Student: The site on MDY2, a ubiquitin-like protein from Saccharomyces cerevisiae, mixes lysines with hydrophobic side chains. How does an antibody Fv cover the greasy parts while accommodating so much positive charge?
The target is: MAHHHHHHVDDDDKMDNAAVHLTLKKIQAPKFSIEHDFSPSDTILQIKQHLISEEKASHISEIKLLLKGKVLHDNLFLSDLKVTPANSTITVMIKPNP
The starting design is: VH: QVQLVQSGAEVKKPGSSVKVSCKASGGSISRFIISWVRQAPGQGLEWMGWIIPKDGITNYAQKFQGRVIITADESSNTAYMELNSLKSEDTAVYYCAKDRSIISYDDDNINIDALGIWGQGTMVTVSS VL: DIVLTQTPLSLPVSLGDQASISCRSSQSYVDYDGDYLLHWYLQKPGQSPKLLIYKVSNRYSGVPDRFSGSGSGTDFTLKISRVEAEDLGVYFCSQIRSYEGTTFGAGTKLELK

Modelled complex:
Amino acid sequence: MAHHHHHHVDDDDKMDNAAVHLTLKKIQAPKFSIEHDFSPSDTILQIKQHLISEEKASHISEIKLLLKGKVLHDNLFLSDLKVTPANSTITVMIKPNP
Amino acid sequence: QVQLVQSGAEVKKPGSSVKVSCKASGGSISRFIISWVRQAPGQGLEWMGWIIPKDGITNYAQKFQGRVIITADESSNTAYMELNSLKSEDTAVYYCAKDRSIISYDDDNINIDALGIWGQGTMVTVSS
Amino acid sequence: DIVLTQTPLSLPVSLGDQASISCRSSQSYVDYDGDYLLHWYLQKPGQSPKLLIYKVSNRYSGVPDRFSGSGSGTDFTLKISRVEAEDLGVYFCSQIRSYEGTTFGAGTKLELK
Repeated sequence: MAHHHHHHVDDDDKMDNAAVHLTLKKIQAPKFSIEHDFSPSDTILQIKQHLISEEKASHISEIKLLLKGKVLHDNLFLSDLKVTPANSTITVMIKPNP
Repeated sequence: QVQLVQSGAEVKKPGSSVKVSCKASGGSISRFIISWVRQAPGQGLEWMGWIIPKDGITNYAQKFQGRVIITADESSNTAYMELNSLKSEDTAVYYCAKDRSIISYDDDNINIDALGIWGQGTMVTVSS
Repeated sequence: DIVLTQTPLSLPVSLGDQASISCRSSQSYVDYDGDYLLHWYLQKPGQSPKLLIYKVSNRYSGVPDRFSGSGSGTDFTLKISRVEAEDLGVYFCSQIRSYEGTTFGAGTKLELK
């Protein structure tokens, strides 16, 4: 945590190389599966915002996201997720009719 | 250890509704998923749906979509399953069961991913 | 949807026999860790089902070591090395598909000859 405010030209160059490709899959009816590339600096909240922009949900509070069966809280950075090509599916659950 | 205690047996007429309760003790229902499973006399087990009590999020088996409503009340530590438009083929024992625990990301706890604790069952008889 | 086919549906035994129950799924399914979410339950007469084996081969708490599970892909087996009277009842296999739901086999009744 401590500490790293050095100028890192290489960090800017690696943003494209560090894209986090995710599949967002809702298992409840009506089902959907959509894919999107996010920045590692995005948070789980940005995933929820993307779902709203894609008209898959109406409000942030309706959305629960899970990876490997575990709940993803809004403030987690995508860079902190242990996403691999074999494990890049986020389970989307949405409260029925608010 | 979590225990699940269900409401008593019910006799219903066709076309009516039934609501079965499932009260947890020894742990908060906000920490785990509750599934409902039924068993007609002499028959096998049939999953009906689950609820995440903390959020009210549900998922229903397609067969029951539109007829089943699963709810939970955190303050009473109780989940409920309501089945509407009852028919004689809905005569069964209805079970609630503790499903997977709700675990935050980076928690090292492991789910067994099975229905580990079952209520005693509630017989619902729909007389024709 | 996954269909689980159990064989046999009825398995008459004498106490002390080895028993073997098969569960075949209509398609292979593994979770993110490569584990089959294939489980076995025992339901004794007049009782709720009780978890026996989870994730193919793991004995649940309090389950005697005469019970063992094995298998992979679509073919899974529960074995009882020496049947005791308390083992009589109906055995169900089940499979969970992520958060989509749970499927049960039709059951295998283990009963005395």

Tutor: We can explore that through substitutions, remembering that every structure and binding effect here is computed, not measured. Numbering is sequential along each chain. Binder residues carry VH or VL; unlabelled ones belong to the target.

Student: What happens to binding with VH D99G, N109K and N111D, all in CDR-H3?

Tutor: It likely stays put. VH K109 brushes G69, K70 and V71, where the asparagine only grazed K70; the other two make no steady contact before or after. The pose shifts: VH I110 gains L66 and a backbone hydrogen bond with G69, while VH I103 loses its bond with V71. These changes may offset each other.

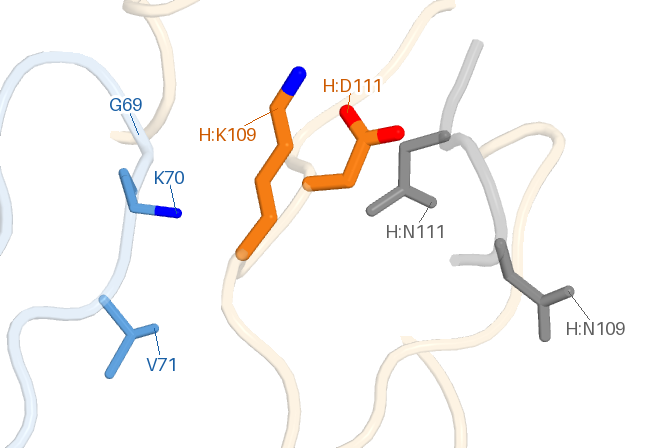
VH N109K and N111D near G69, K70 and V71, with the old binder laid onto the new pose, old side chains gray, new ones orange and target residues blue. Here and below, any dashes link polar atoms that lie close in one sampled model; a bond that most other predictions lack is treated as absent in the text.

Student: Does combining VH D55Y in CDR-H2 with VL Y99F and E100Y in CDR-L3 enhance computed affinity?

Tutor: No, predicted affinity is greatly diminished, and no reliable pose emerges. VH D55 had a salt bridge with K64, VL Y99 a hydrogen bond to the G69 backbone, and VL E100 contact with I27. Removing acids and a hydroxyl plausibly suits these lysines poorly, but the effects cannot be separated.

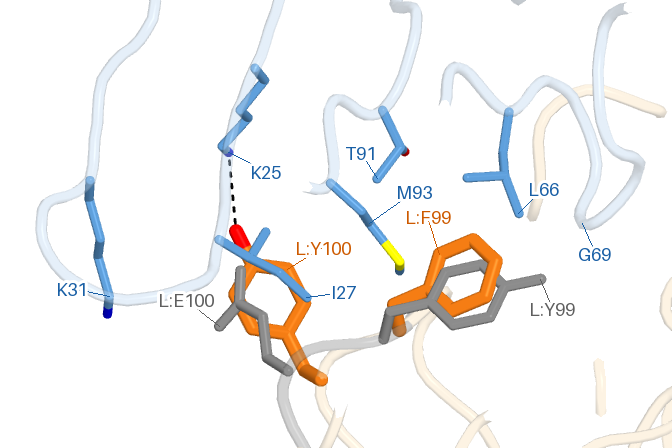
VL Y99F and E100Y with target residues including K25, I27, G69 and M93.

Student: Is the binder better with VH Y105L and D106S, plus VL Y32F in CDR-L1?

Tutor: No, it is predicted to be far poorer, with no dependable pose. VH Y105 lay against L67, K70, L72, L76 and L81 and hydrogen-bonded to the K82 backbone. VL Y32 met K68, while VH D106 had no steady partner. Lost reach or polarity might matter, though no single culprit is identifiable.

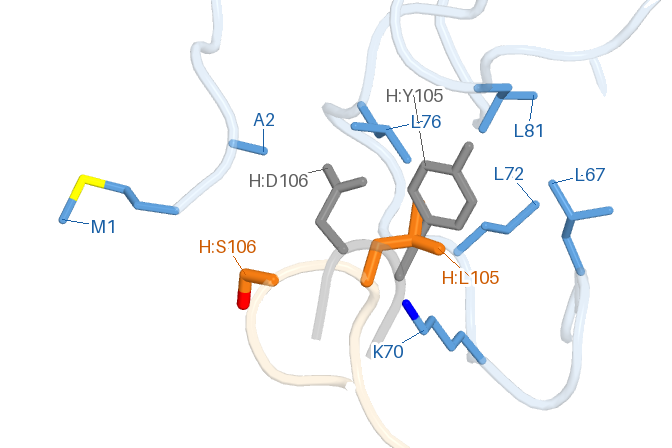
VH Y105L and D106S with target residues including L67, L72, L76 and L81.

Student: Would VH D99P and S104D with VL D31N be expected to raise or lower binding?

Tutor: Most likely neither. VH D104 gives up the serine's hydrogen bond to H73, VL N31 newly grazes K68, and VH position 99 stays out of contact. In the shifted pose, VH Q62 hydrogen-bonds to K31, perhaps compensating.

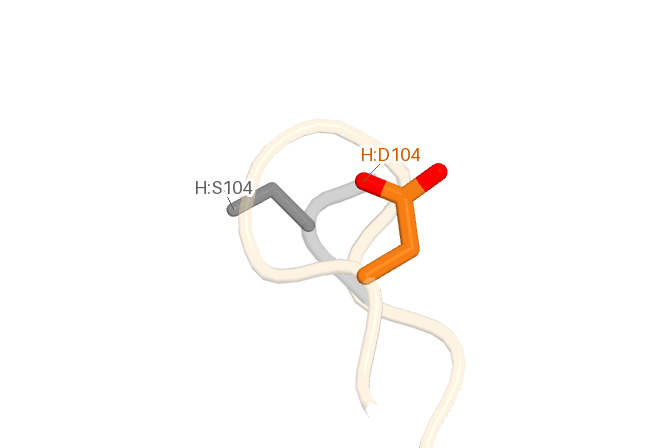
VH S104D, with the old binder laid onto the new pose and no target residue close enough to draw.

Student: Do VH S104P, Y105L and D108Y weaken or strengthen the association?

Tutor: They weaken it greatly in the prediction, leaving the pose uncertain. The side chains that hydrogen-bonded to H73 and K82 go, as does an acid grazing K70. Proline also restricts the backbone, so CDR-H3 may fit less well.

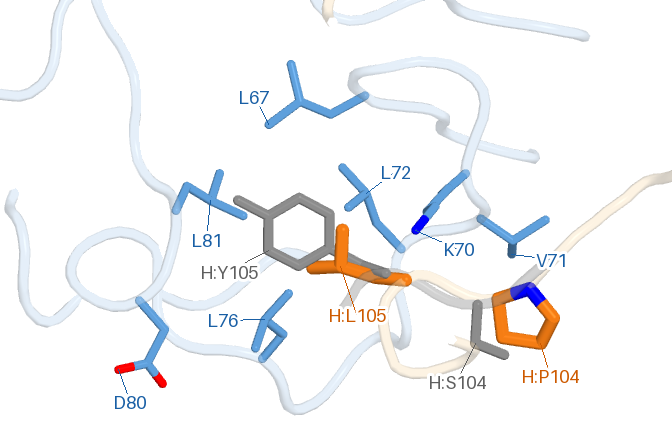
VH Y105L and S104P with target residues including K70, V71, L72 and L76.

Student: Would VL Y32W be preferred for engaging the target?

Tutor: No, neither version is expected to bind better. Tryptophan keeps the tyrosine's contact with K68 and adds G69. Either ring can lie along a lysine's hydrocarbon stem, and the extra area apparently buys nothing.

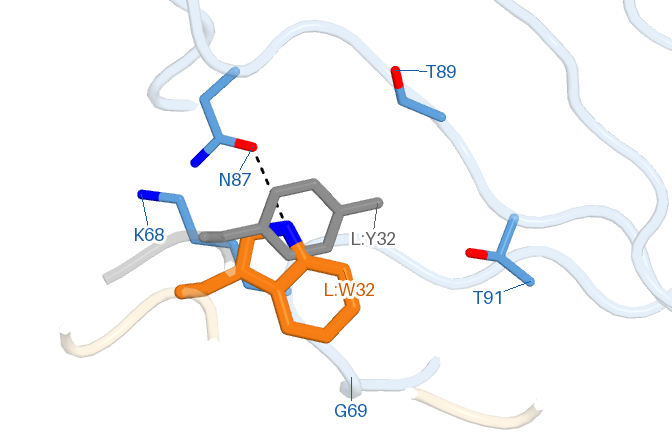
VL Y32W with target residues including K68 and G69.

Student: What happens with VH W50V and I57D in CDR-H2, together with VH I103F?

Tutor: Binding likely drops steeply, and the pose becomes unreliable. VH W50 and I57 both covered M93, the latter also touching K64 and K95; VH I103 met K70 and the V71 backbone. A smaller side chain and a charge probably cover methionine badly, although the phenylalanine could contribute too.

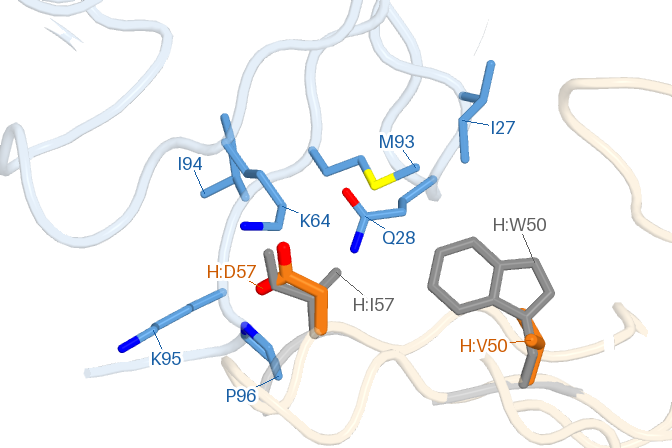
VH I57D and W50V laid onto the earlier pose, with target residues including K64, M93 and K95.

Student: Do VH I52P, S104D and Y105R enhance predicted affinity?

Tutor: No, computed affinity is sharply diminished, without a trustworthy pose. The original residues contacted K64, H73 and the leucine patch around L72, respectively. Arginine seems ill suited to leucines flanked by lysines, but proline could also distort CDR-H2.

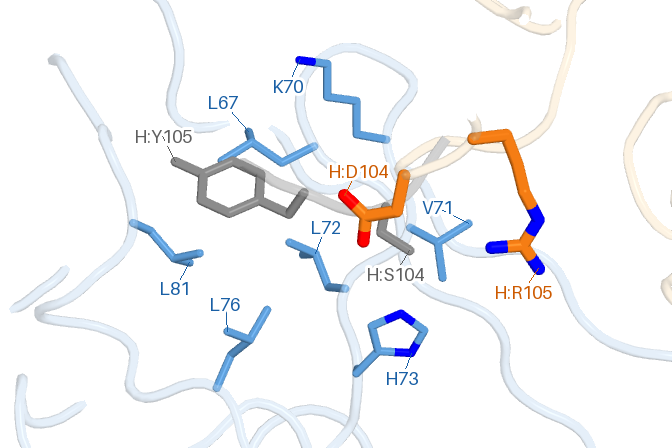
VH Y105R and S104D laid onto the earlier pose, with target residues including K70, L72 and H73.

Student: Do VH S101D, N109K and N111D make a better binder?

Tutor: Yes, a better one by prediction, and this becomes the current lead. VH position 109 still only grazes K70, and the other two remain without steady partners, so contacts do not explain it. The same VH N109K and N111D brought no gain alongside VH D99G, suggesting that their company matters.

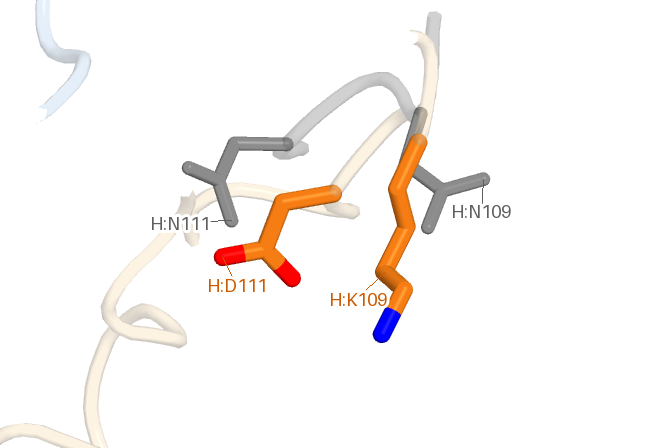
VH N109K and N111D, with no target residue close enough to draw.

Student: Relative to the current lead, would VH Y105I be expected to raise or lower binding?

Tutor: It would likely leave binding unchanged, so tyrosine stays. Isoleucine keeps K70, L72 and the backbone bond with V71, but loses L67, L76, L81 and the bond to K82. VH D106 gains a hydrogen bond to H73. The ring seems dispensable here, which cautions against blaming its loss alone for the earlier setbacks.

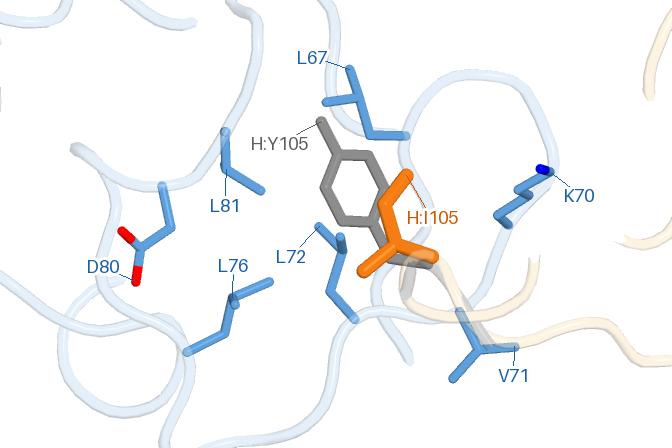
VH Y105I with target residues including K70, V71 and L72.

Student: Does VL S98N, in CDR-L3, weaken or strengthen the association?

Tutor: It is predicted to strengthen it, and joins the current lead. Neither residue steadily touches the target, so the contacts offer no explanation. Asparagine might help position neighbouring VL Y99.

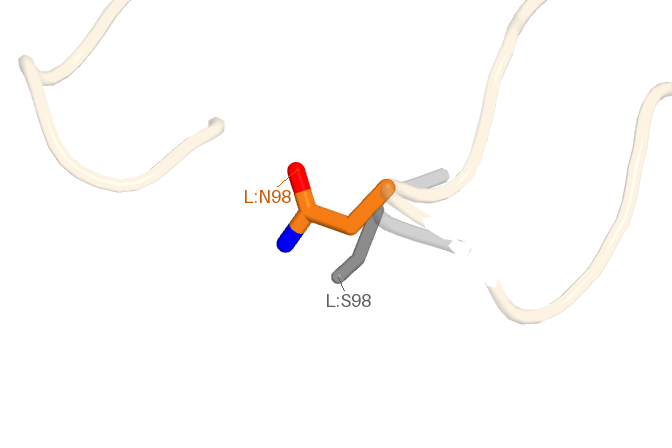
VL S98N, with no target residue close enough to draw.

Student: Would VH D55E with VL Y32V and Y99K be preferred?

Tutor: No, the current lead is expected to bind far better; the variant finds no convincing pose. The acid that paired with K64 lengthens, and the ring against K68 and G69 disappears. Lysine replaces the ring against I27, L66 and M93, plausibly a poor match for that hydrophobic surface, though its effect is not isolated.

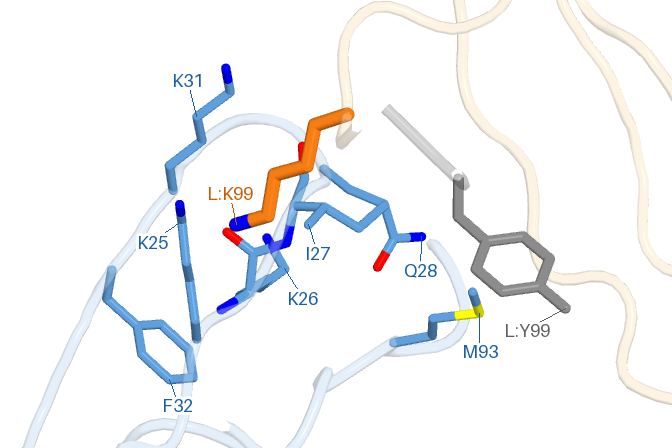
VL Y99K laid onto the earlier pose, with target residues including K25, I27 and M93.

Student: What happens with VH I102G in CDR-H3, plus VL I96T and R97V in CDR-L3?

Tutor: Binding likely goes up, and all three enter the current lead. VH position 102 loses a faint touch on V71; the VL positions have no steady contact either way. The backbone bond with V71 passes from VH I103 to VH D108, and VH D55 gains K95. Glycine may let the loop rearrange, and removing arginine may reduce repulsion, but the credit belongs to the set.

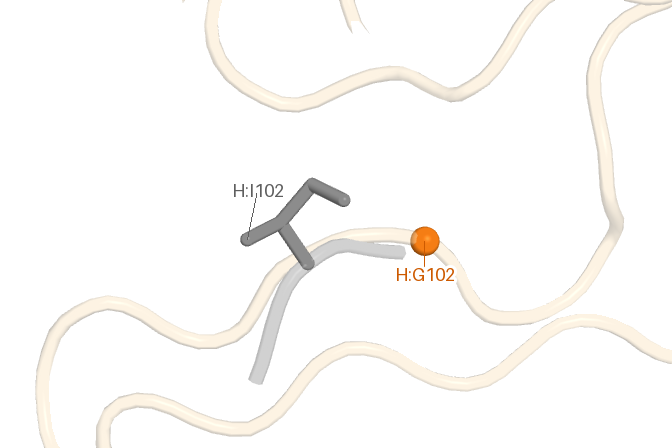
VH I102G, with the old binder laid onto the new pose and no target residue close enough to draw.

Student: Does VL Y60F, in CDR-L2, enhance predicted affinity over the current lead?

Tutor: No, modelled affinity is greatly diminished. Neither ring steadily contacts the target, yet VH N59 loses Q28, VH D108 loses contact with V71, and VH K109 leaves G69. VH Y105 moves to K64. The hydroxyl may support the binder's own structure; direct contacts cannot explain the drop.

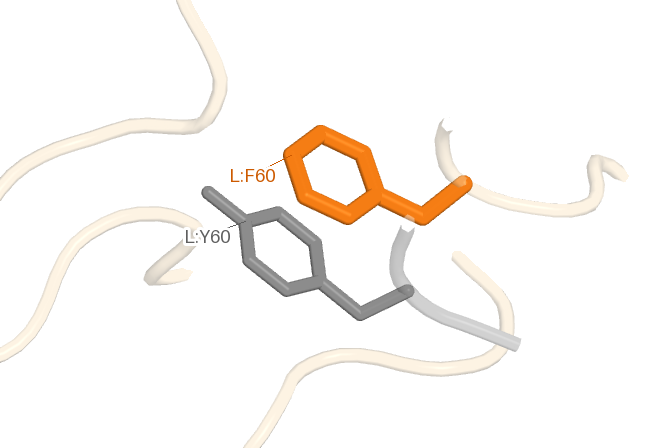
VL Y60F, with no target residue close enough to draw.

Student: Is the binder better with VH D99G and S104D plus VL D31N?

Tutor: No, it is predicted to be much poorer. Neither VH position has a steady partner before or after, and VL N31 just brushes K68. VL Y32 gains a backbone bond with K68, but VH contacts with K64, Q28 and V71 are lost. A similar combination was neutral in the starting design, so background appears to matter.

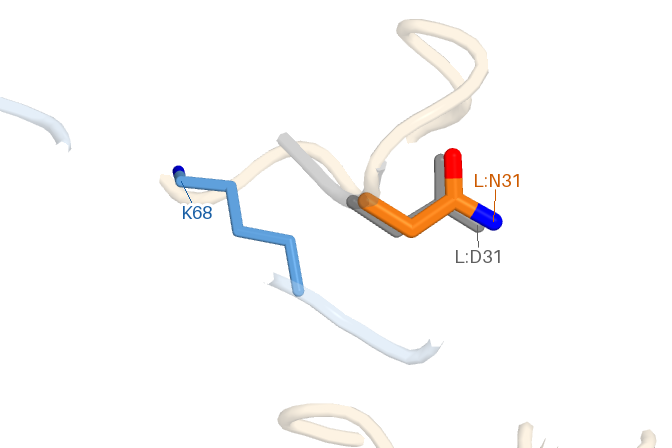
VL D31N near K68, with the old binder laid onto the new pose.

Student: Would VL D31N alone be predicted to raise or lower binding?

Tutor: Lower it, most likely, and by a lot. Asparagine grazes K68 where aspartate had no steady contact. CDR-L1 gains contacts around L67 and K68, while VH D55 loses contact with K64 and VH T58 and N59 release Q28. The acid may help maintain this lead's particular pose.

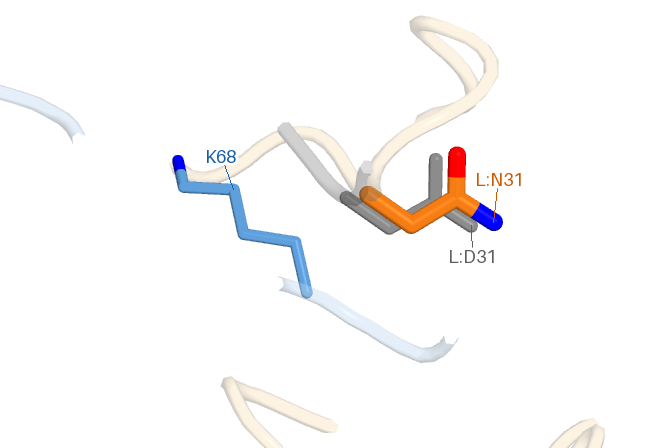
VL D31N beside K68, with the old binder laid onto the new pose.

Student: Does VH D99G alone weaken or strengthen the association?

Tutor: It is computed to weaken it greatly. This position still makes no steady contact, but VH D55, N59 and D108 lose contacts with K64, Q28 and V71, respectively, despite new bonds elsewhere. Aspartate may brace this version of CDR-H3, a role less evident in the starting design, where variants replacing it held level.

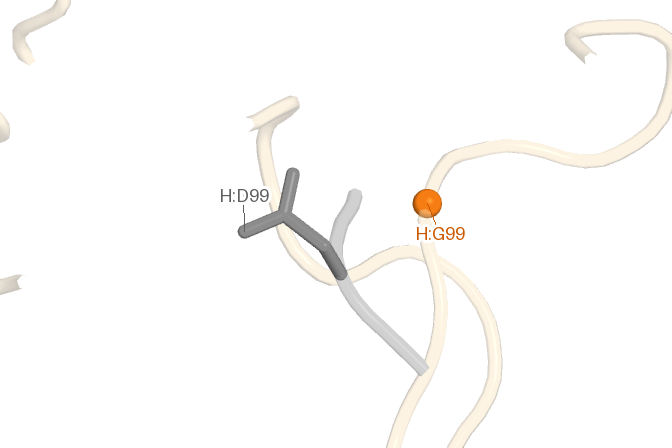
VH D99G, with no target residue close enough to draw.

Student: Would VH N59T, in CDR-H2, be preferred?

Tutor: No, the current lead is predicted to bind far better. Asparagine touches both I27 and Q28, whereas threonine keeps only I27, and VH D55 also loses contact with K64. The branched side chain probably lacks the amide's reach.

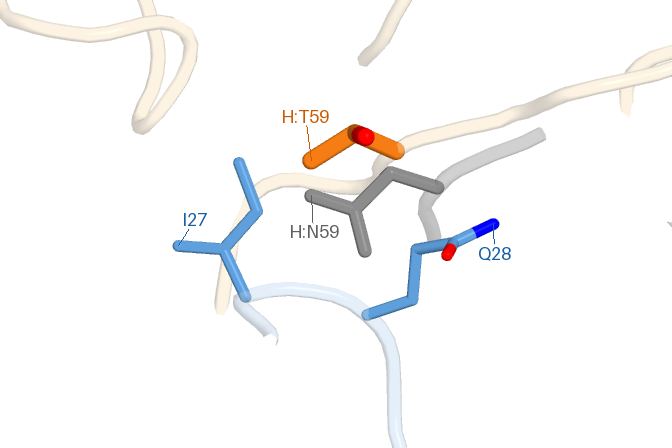
VH N59T with I27 and Q28.

Student: Which design is best overall?

Tutor: The one carrying VH S101D, I102G, N109K and N111D with VL I96T, R97V and S98N. Its predicted binding is far better than the start's, and its interface is modelled with confidence.
Its sequence is: VH: QVQLVQSGAEVKKPGSSVKVSCKASGGSISRFIISWVRQAPGQGLEWMGWIIPKDGITNYAQKFQGRVIITADESSNTAYMELNSLKSEDTAVYYCAKDRDGISYDDDKIDIDALGIWGQGTMVTVSS VL: DIVLTQTPLSLPVSLGDQASISCRSSQSYVDYDGDYLLHWYLQKPGQSPKLLIYKVSNRYSGVPDRFSGSGSGTDFTLKISRVEAEDLGVYFCSQTVNYEGTTFGAGTKLELK

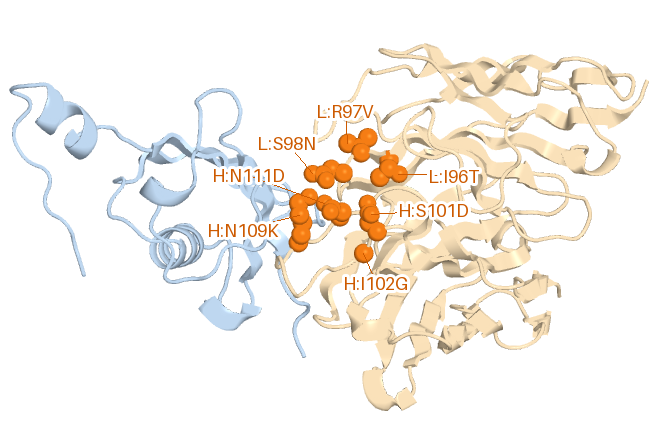
The whole final complex, with the target pale blue, the binder pale orange and side chains that differ from the start as orange spheres.

Student: So what does this target want from a binder?

Tutor: The predictions favor hydrophobic cover for I27 and M93, supplied by VH W50, VH I57 and VL Y99, with acids alongside: VH D55 for K64 and VL E100 for K25. Those positions changed only in combinations, so their individual importance is inferred. Single substitutions support asparagine at VH 59, against Q28, and allow either tyrosine or tryptophan at VL 32, against K68.

They also favor a CDR-H3 that pairs its backbone with V71 and G69, through VH D108 and I110, with the isoleucine covering L66. Away from steady contact, keep VH D99, VL D31, VL Y60 and VL N98. Avoid combinations that strip rings from the hydrophobic patch or put charges on it, and do not assume that a residue is free to change because it does not touch the target.